User: How does this 75-residue minibinder sit on its target, sister chromatid cohesion protein PDS5 homolog A from Mesangiospermae?

Target, possibly a single domain: MAQNLEQQLKEVGSKLETPHSSKDALVKLLKQAASCLSELDQSPPASTLESMQPFLNAIVKPELLKHQDRDVKLLVATCICEITRITAPEAPYSDEVLKDIFHLDCGHF

Starting design: SPMTPYEKAAKMLKRIVRVLGSDEISKLYDLFLKNTSTTKEAIKFLKQYIKDNPGMSDELRLAIDLLLAILEKGQ

The predicted pose of the binder on its target:
């Protein structure tokens, strides 16, 4: 069960790295990611976190954090909240990345 | 020994204070520590803080939403 979730998150992460998806394709990917994340328990094994690393890096890229579409904004925020729950208290992000997340003009997070 | 959701939230908030350093976040941290000691108390405090501070910055609101995610789903 956890390996299926990991594989789905790997696939979503890889697809988020691909240039240009339609808005509908992006929303579908983010919904899939949010669903997978919601099923993960807190403090997953190190191997699970390692396999998720491409996704964890992709979700905080500026093009997603600063995306103009309301649905995309909400889904990105949902994914980040789930990641924080899963990894707390040790977010998988440097202090620099965390600062960027909080300093975004994100009145819609 | 595993951390409680409360302990995870408190540590995350401490890190957010260090990273951001704003007076607004520091005030939340001080009040959080003074007024809470359990997961249930922390959830109640943060939800009430949102109600009492409708003009809070987006930065502060994001911090509170992240803490609530840790507390409510972490059990």

Reply: All structures and binding outcomes here are computed predictions, not measurements. The binder's helix 1 runs from the target's Ala88 and Pro89 to its Phe102, with binder Arg15 and Arg18 forming salt bridges to target Asp95. Helix 4 sets Leu62, Leu66 and Ile70 against a surface that includes target Cys81, Thr84, Ala88 and Phe102.

User: Is the L66M variant predicted to be the better binder?

Reply: Yes, predicted better, and it becomes the current lead. Met66 keeps leucine's contacts with target Thr84 and Phe102, while binder Ala69 takes over at target Cys81. The flexible, unbranched methionine may fit this surface more easily.

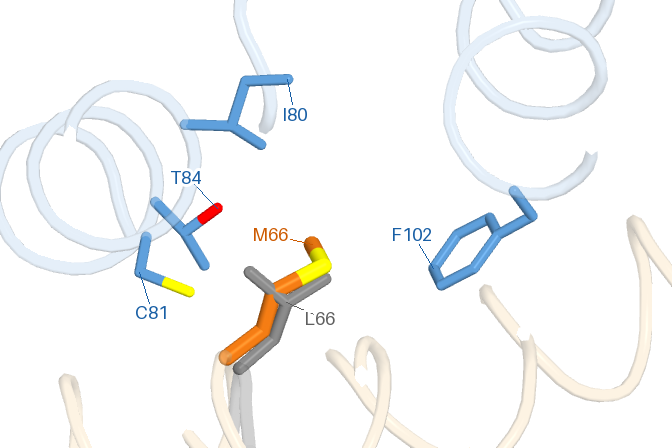
L66M beside target Cys81, Thr84 and Phe102, with the old side chain gray, the new one orange and target residues blue. Each close-up shows one of several predicted models, with close polar atoms joined by dashes; the text counts only contacts that most of the models share.

User: Would L20F+A63L be a gain or a loss for binding?

Reply: A predicted loss. Both larger side chains still meet target Phe102, and Phe20 reaches target Leu104, but binder Leu62 loses target Ile101. Crowding is plausible, though neither mutation can be singled out.

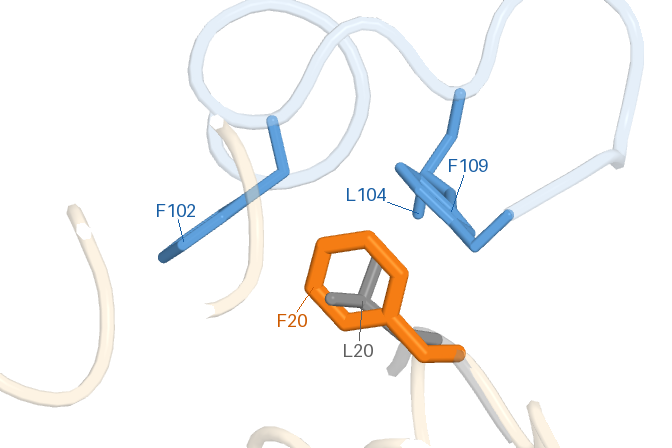
L20F with target Phe102, Leu104 and Phe109.

User: Estimate whether R61K+A63Y improves, impairs or maintains binding.

Reply: It likely impairs binding severely. In the current lead, Arg61 rests against target Phe109 and Ala63 against target Phe102. The variant cannot be placed reliably, so there are no new contacts to explain the drop.

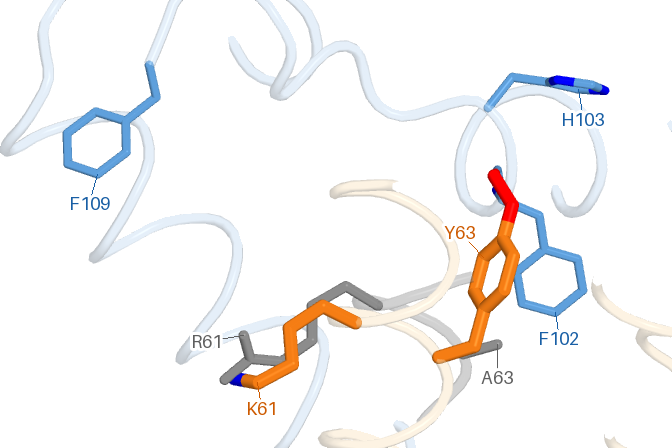
R61K+A63Y near target Phe102, His103 and Phe109.

User: R18K+L60A: good idea or bad idea for binding?

Reply: Good idea, as predicted affinity rises, and both mutations join the current lead. Lys18 preserves the salt bridge to target Asp95, and binder position 60 has no lasting target contact before or after. The contacts leave this gain unexplained.

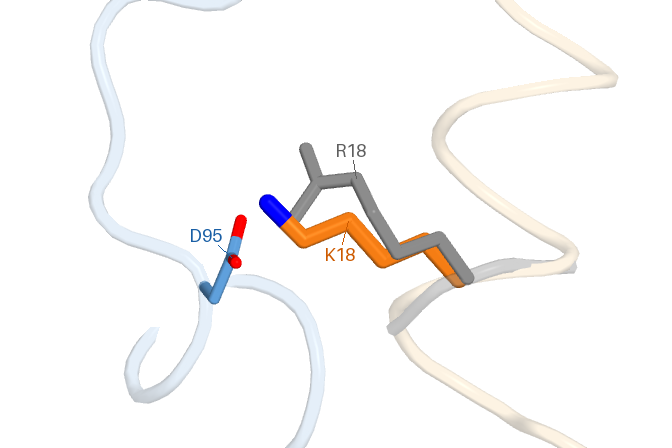
R18K opposite target Asp95.

User: Is I70L predicted to bind better?

Reply: No, predicted far worse. Ile70 lies against target Thr84 and Ala88. Leucine keeps Ala88 but trades Thr84 for target Arg85, and adds a backbone hydrogen bond to target Gln42. Both side chains are hydrophobic, so isoleucine's branching near the backbone probably matters.

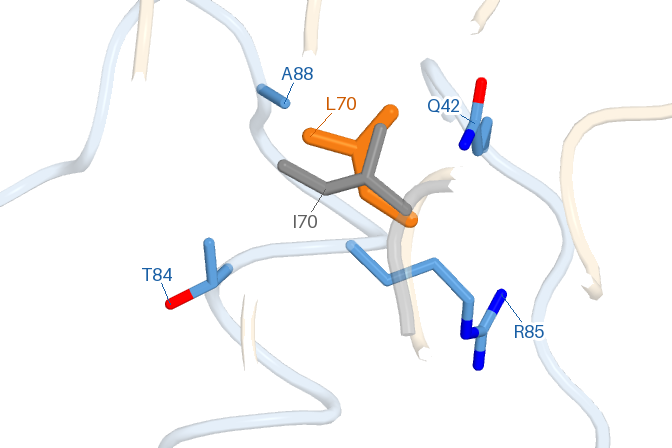
I70L among target Gln42, Thr84, Arg85 and Ala88.

User: Would D58Q be a gain or a loss?

Reply: Neither, by prediction, so the current lead stays. Asp58's hydrogen bond to the backbone of target His108 gives way to glancing contacts with target Asp105 and Cys106. Removing a negative charge near Asp105 may offset the lost bond.

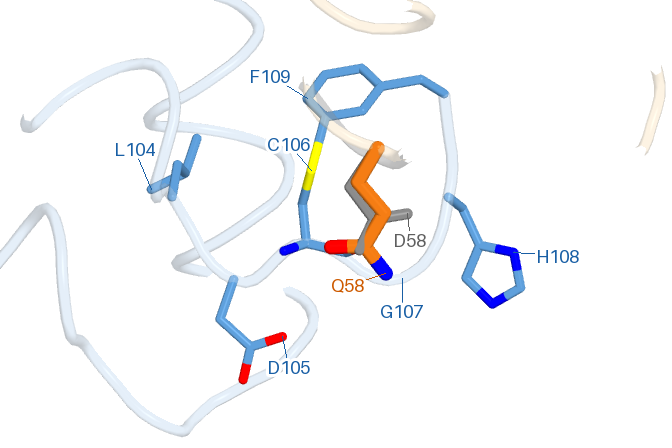
D58Q near target Asp105, Cys106 and His108.

User: Does L62F improve, impair or maintain binding?

Reply: It likely maintains binding and is not kept. Leu62 touches target Phe102 and Phe109, whereas the ring spreads across target Ala77, Ile80, Cys81, Ile101, Phe102 and Leu104. Binder Ala69 loses Cys81, so the broader packing may come at a cost nearby.

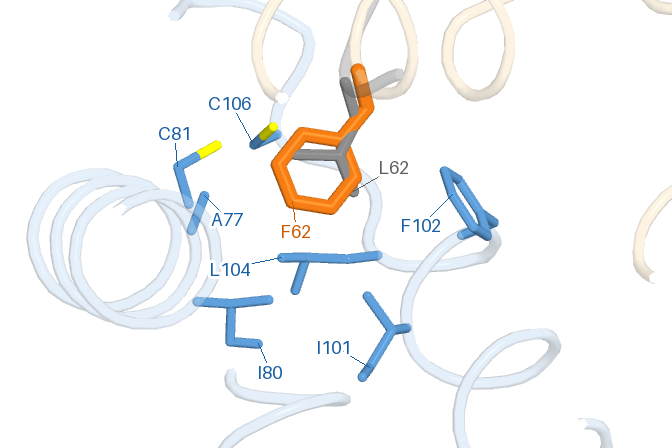
L62F among target Ala77, Ile80, Cys81, Ile101 and Phe102.

User: Is R15E+G74V a good or bad idea?

Reply: Neither, really. Predicted binding holds steady, and the pair is set aside. Arg15 loses its salt bridge to target Asp95, its hydrogen bond to target Tyr93's backbone and its packing against target Leu98, leaving glutamate near a like charge. Binder position 74 goes from grazing target Gln42 to grazing Arg85. These contacts do not explain why the pair is tolerated.

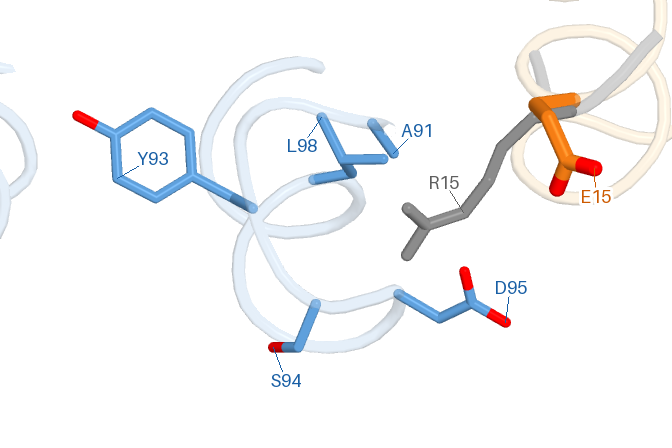
R15E with target Tyr93, Asp95 and Leu98.

User: Is K8H+L20I predicted to be the better binder?

Reply: No, predicted much worse. His8 keeps target Pro89 but loses lysine's hydrogen bonds to target Gln42 and Ser43 and its contact with Ala88. Ile20 adds target Leu104 to Phe102, and the binder shifts position. Lysine's reach may anchor this end, but the trial cannot separate the mutations.

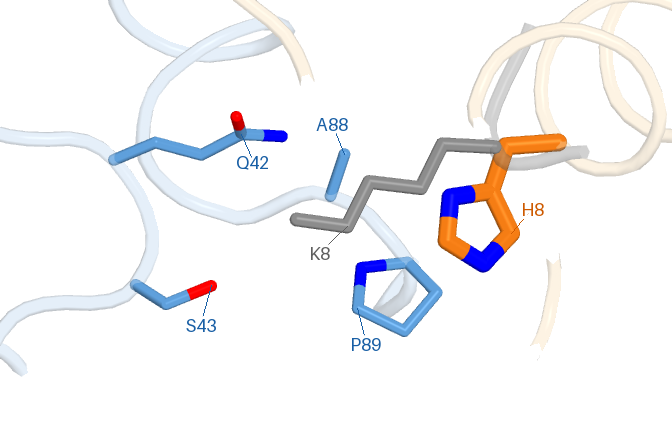
K8H beside target Gln42, Ser43, Ala88 and Pro89.

User: Would V19Q be a gain or a loss?

Reply: A large predicted loss. Both side chains lie against target Asp95, Leu98 and Lys99, so the partners alone do not explain it. Partly burying a polar amide where compact, nonpolar valine sits may be costly.

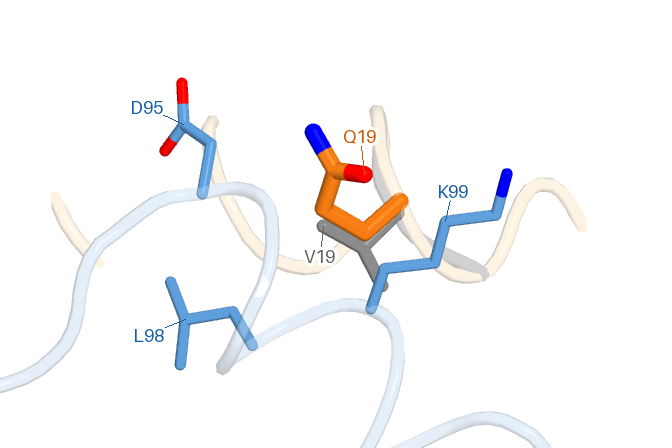
V19Q with target Asp95, Leu98 and Lys99, the old binder superimposed on the new pose.

User: Estimate whether A69P improves, impairs or maintains binding.

Reply: It likely maintains binding, and Ala69 stays. Contact moves from target Cys81 to Arg85, and binder Ile70 loses target Thr84. Proline usually strains a helix, but may be tolerated this near the chain's end.

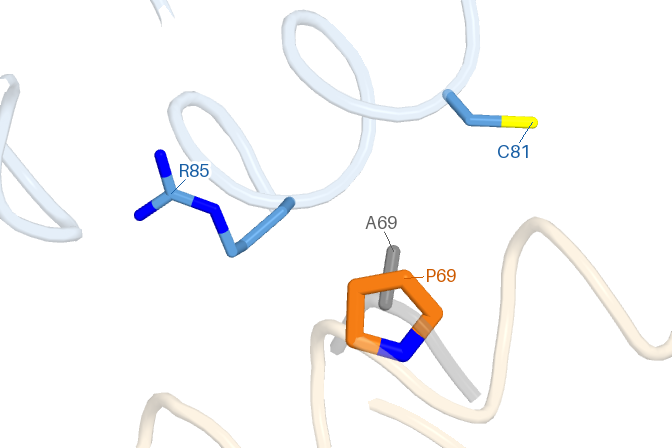
A69P near target Cys81 and Arg85.

User: E59S: good idea or bad idea?

Reply: Neither, as predicted binding is level, so Glu59 remains. Both side chains touch target Phe102, suggesting that glutamate's charge and length add little.

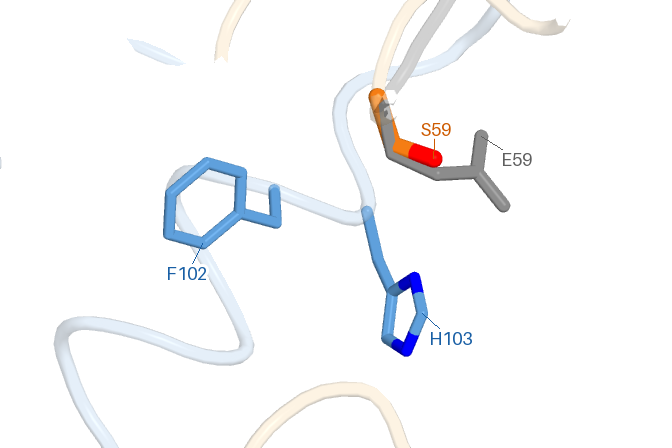
E59S beside target Phe102 and His103.

User: Is K11Q+L20K predicted to bind better?

Reply: No, predicted worse. Gln11 gives up lysine's salt bridge to target Glu90 and its contact with Pro89. Lys20 still meets target Phe102 and hydrogen-bonds to its backbone, but brings charge to a hydrophobic contact. Either mutation could be responsible.

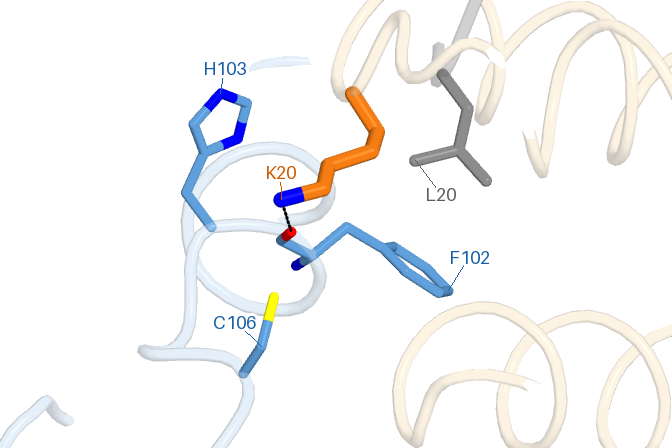
L20K with target Phe102, His103 and Cys106.

User: Would M3Y be a gain or a loss?

Reply: Neither is predicted, and Met3 stays. Both residues rest on target Pro89 from a binder loop, which may leave room for different shapes.

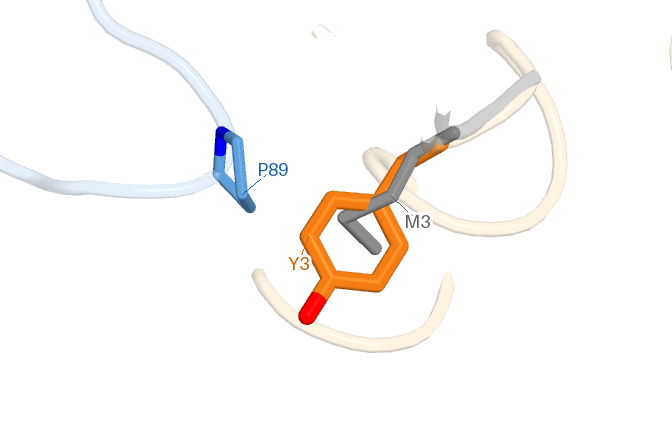
M3Y beside target Pro89.

User: Does L20A improve, impair or maintain binding?

Reply: It likely impairs binding. Alanine loses leucine's contact with target Phe102 and gains a backbone hydrogen bond to target His103. That bond apparently cannot replace hydrophobic cover of the ring.

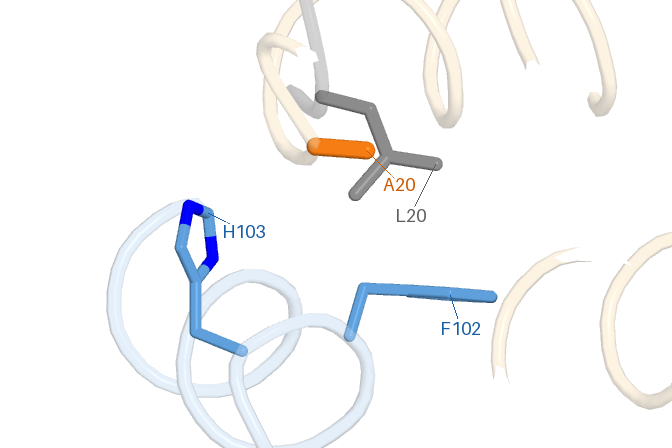
L20A near target Phe102 and His103.

User: Is the reversal M66L a good or bad idea?

Reply: Bad idea, since predicted binding drops. Leucine keeps target Cys81 and Thr84 but misses Phe102, while binder Ala69 and Ile70 lose Cys81 and Thr84, respectively. This supports the inference that methionine helps helix 4 settle.

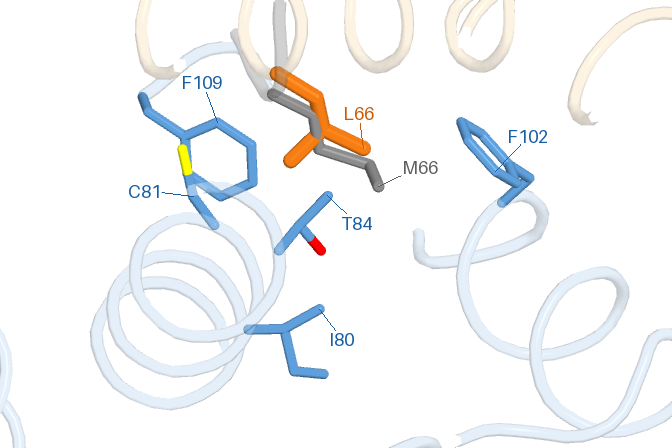
M66L among target Cys81, Thr84 and Phe102.

User: Is M12I predicted to be the better binder?

Reply: Yes, predicted far better, and it joins the current lead. Met12 touches target Thr84, whereas isoleucine meets target Pro89. Binder Lys11 leaves that proline, and binder Arg15 gains target Ala91. A compact, branched side chain may seat helix 1 more snugly against this loop.

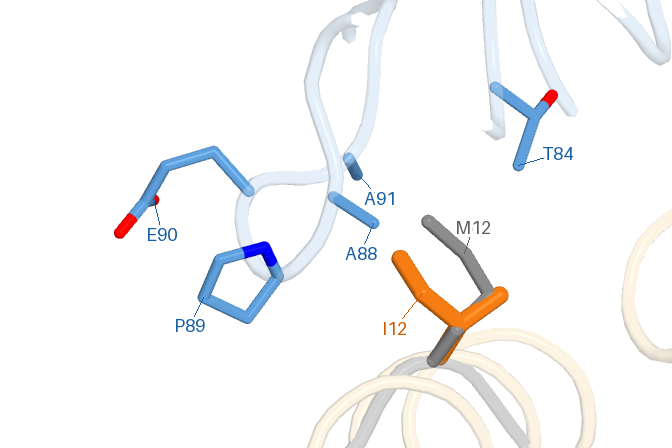
M12I with target Thr84, Pro89 and Ala91.

User: Would P5K+I12F be a gain or a loss?

Reply: A predicted loss. Binder position 12 switches from target Pro89 back to Thr84, and binder Arg15 loses target Ala91. Lys5 only brushes target Gln42, where proline has no stable contact. Losing isoleucine's fit is a plausible cause, though not isolated here.

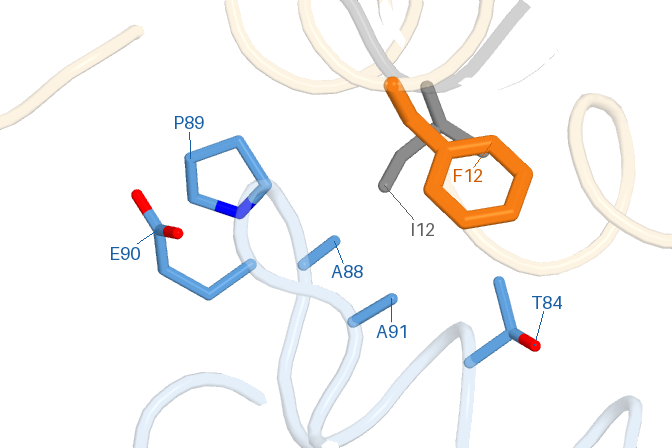
I12F near target Thr84, Pro89 and Ala91.

User: Estimate whether D58T improves, impairs or maintains binding.

Reply: It likely impairs binding. Threonine removes a like charge near target Asp105 but finds no lasting partner. Binder Arg15 and Ala69 lose target Ala91 and Cys81, respectively, so the cost may be indirect.

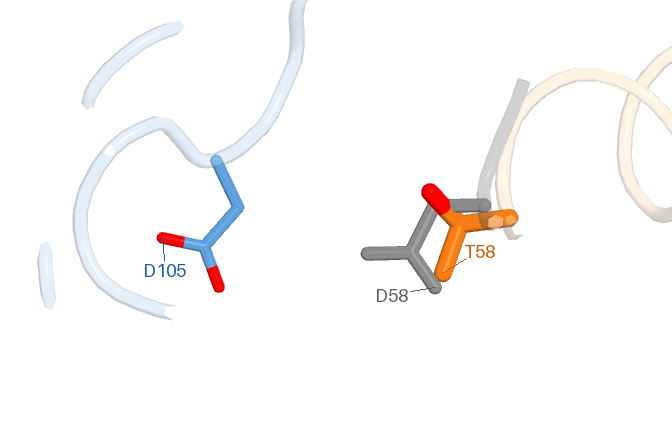
D58T with target Asp105.

User: Which design comes out best overall?

Reply: The one carrying M12I+R18K+L60A+L66M, which is predicted to bind far better than the start and has a confidently modelled interface.

Final design: SPMTPYEKAAKILKRIVKVLGSDEISKLYDLFLKNTSTTKEAIKFLKQYIKDNPGMSDEARLAIDMLLAILEKGQ

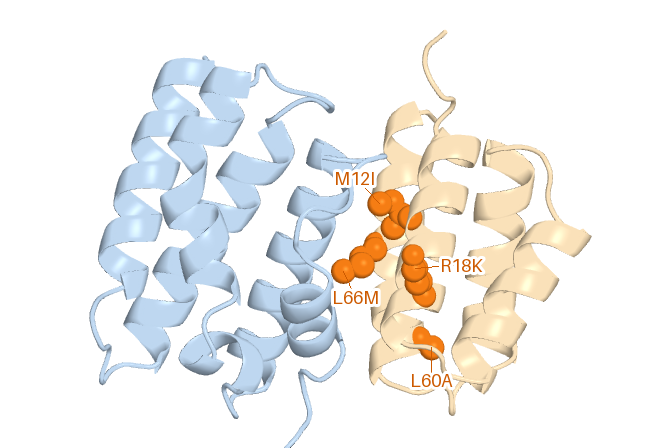
The final complex, target pale blue and binder pale orange, with side chains that differ from the start as orange spheres.

User: What does this target want from a binder?

Reply: The predictions favor well-shaped hydrophobic side chains on the binder: Ile12 against target Pro89, Val19 beside target Leu98, Leu20 on target Phe102, flexible Met66 across target Cys81, Thr84 and Phe102, and Ile70 against target Thr84 and Ala88.

Among the binder's polar residues, they favor keeping Lys8 near target Gln42, though that evidence comes from paired mutations, as does the benefit of Lys18 with Ala60. Arg15's salt bridge to target Asp95 appears dispensable, at least alongside G74V.

They disfavor glutamine at binder position 19, alanine at 20, threonine at 58 and leucine at 66 or 70. Pairs that enlarge Ala63 or put phenylalanine at 12 also fare worse. Extra contacts alone, as with Phe62, bring no predicted gain.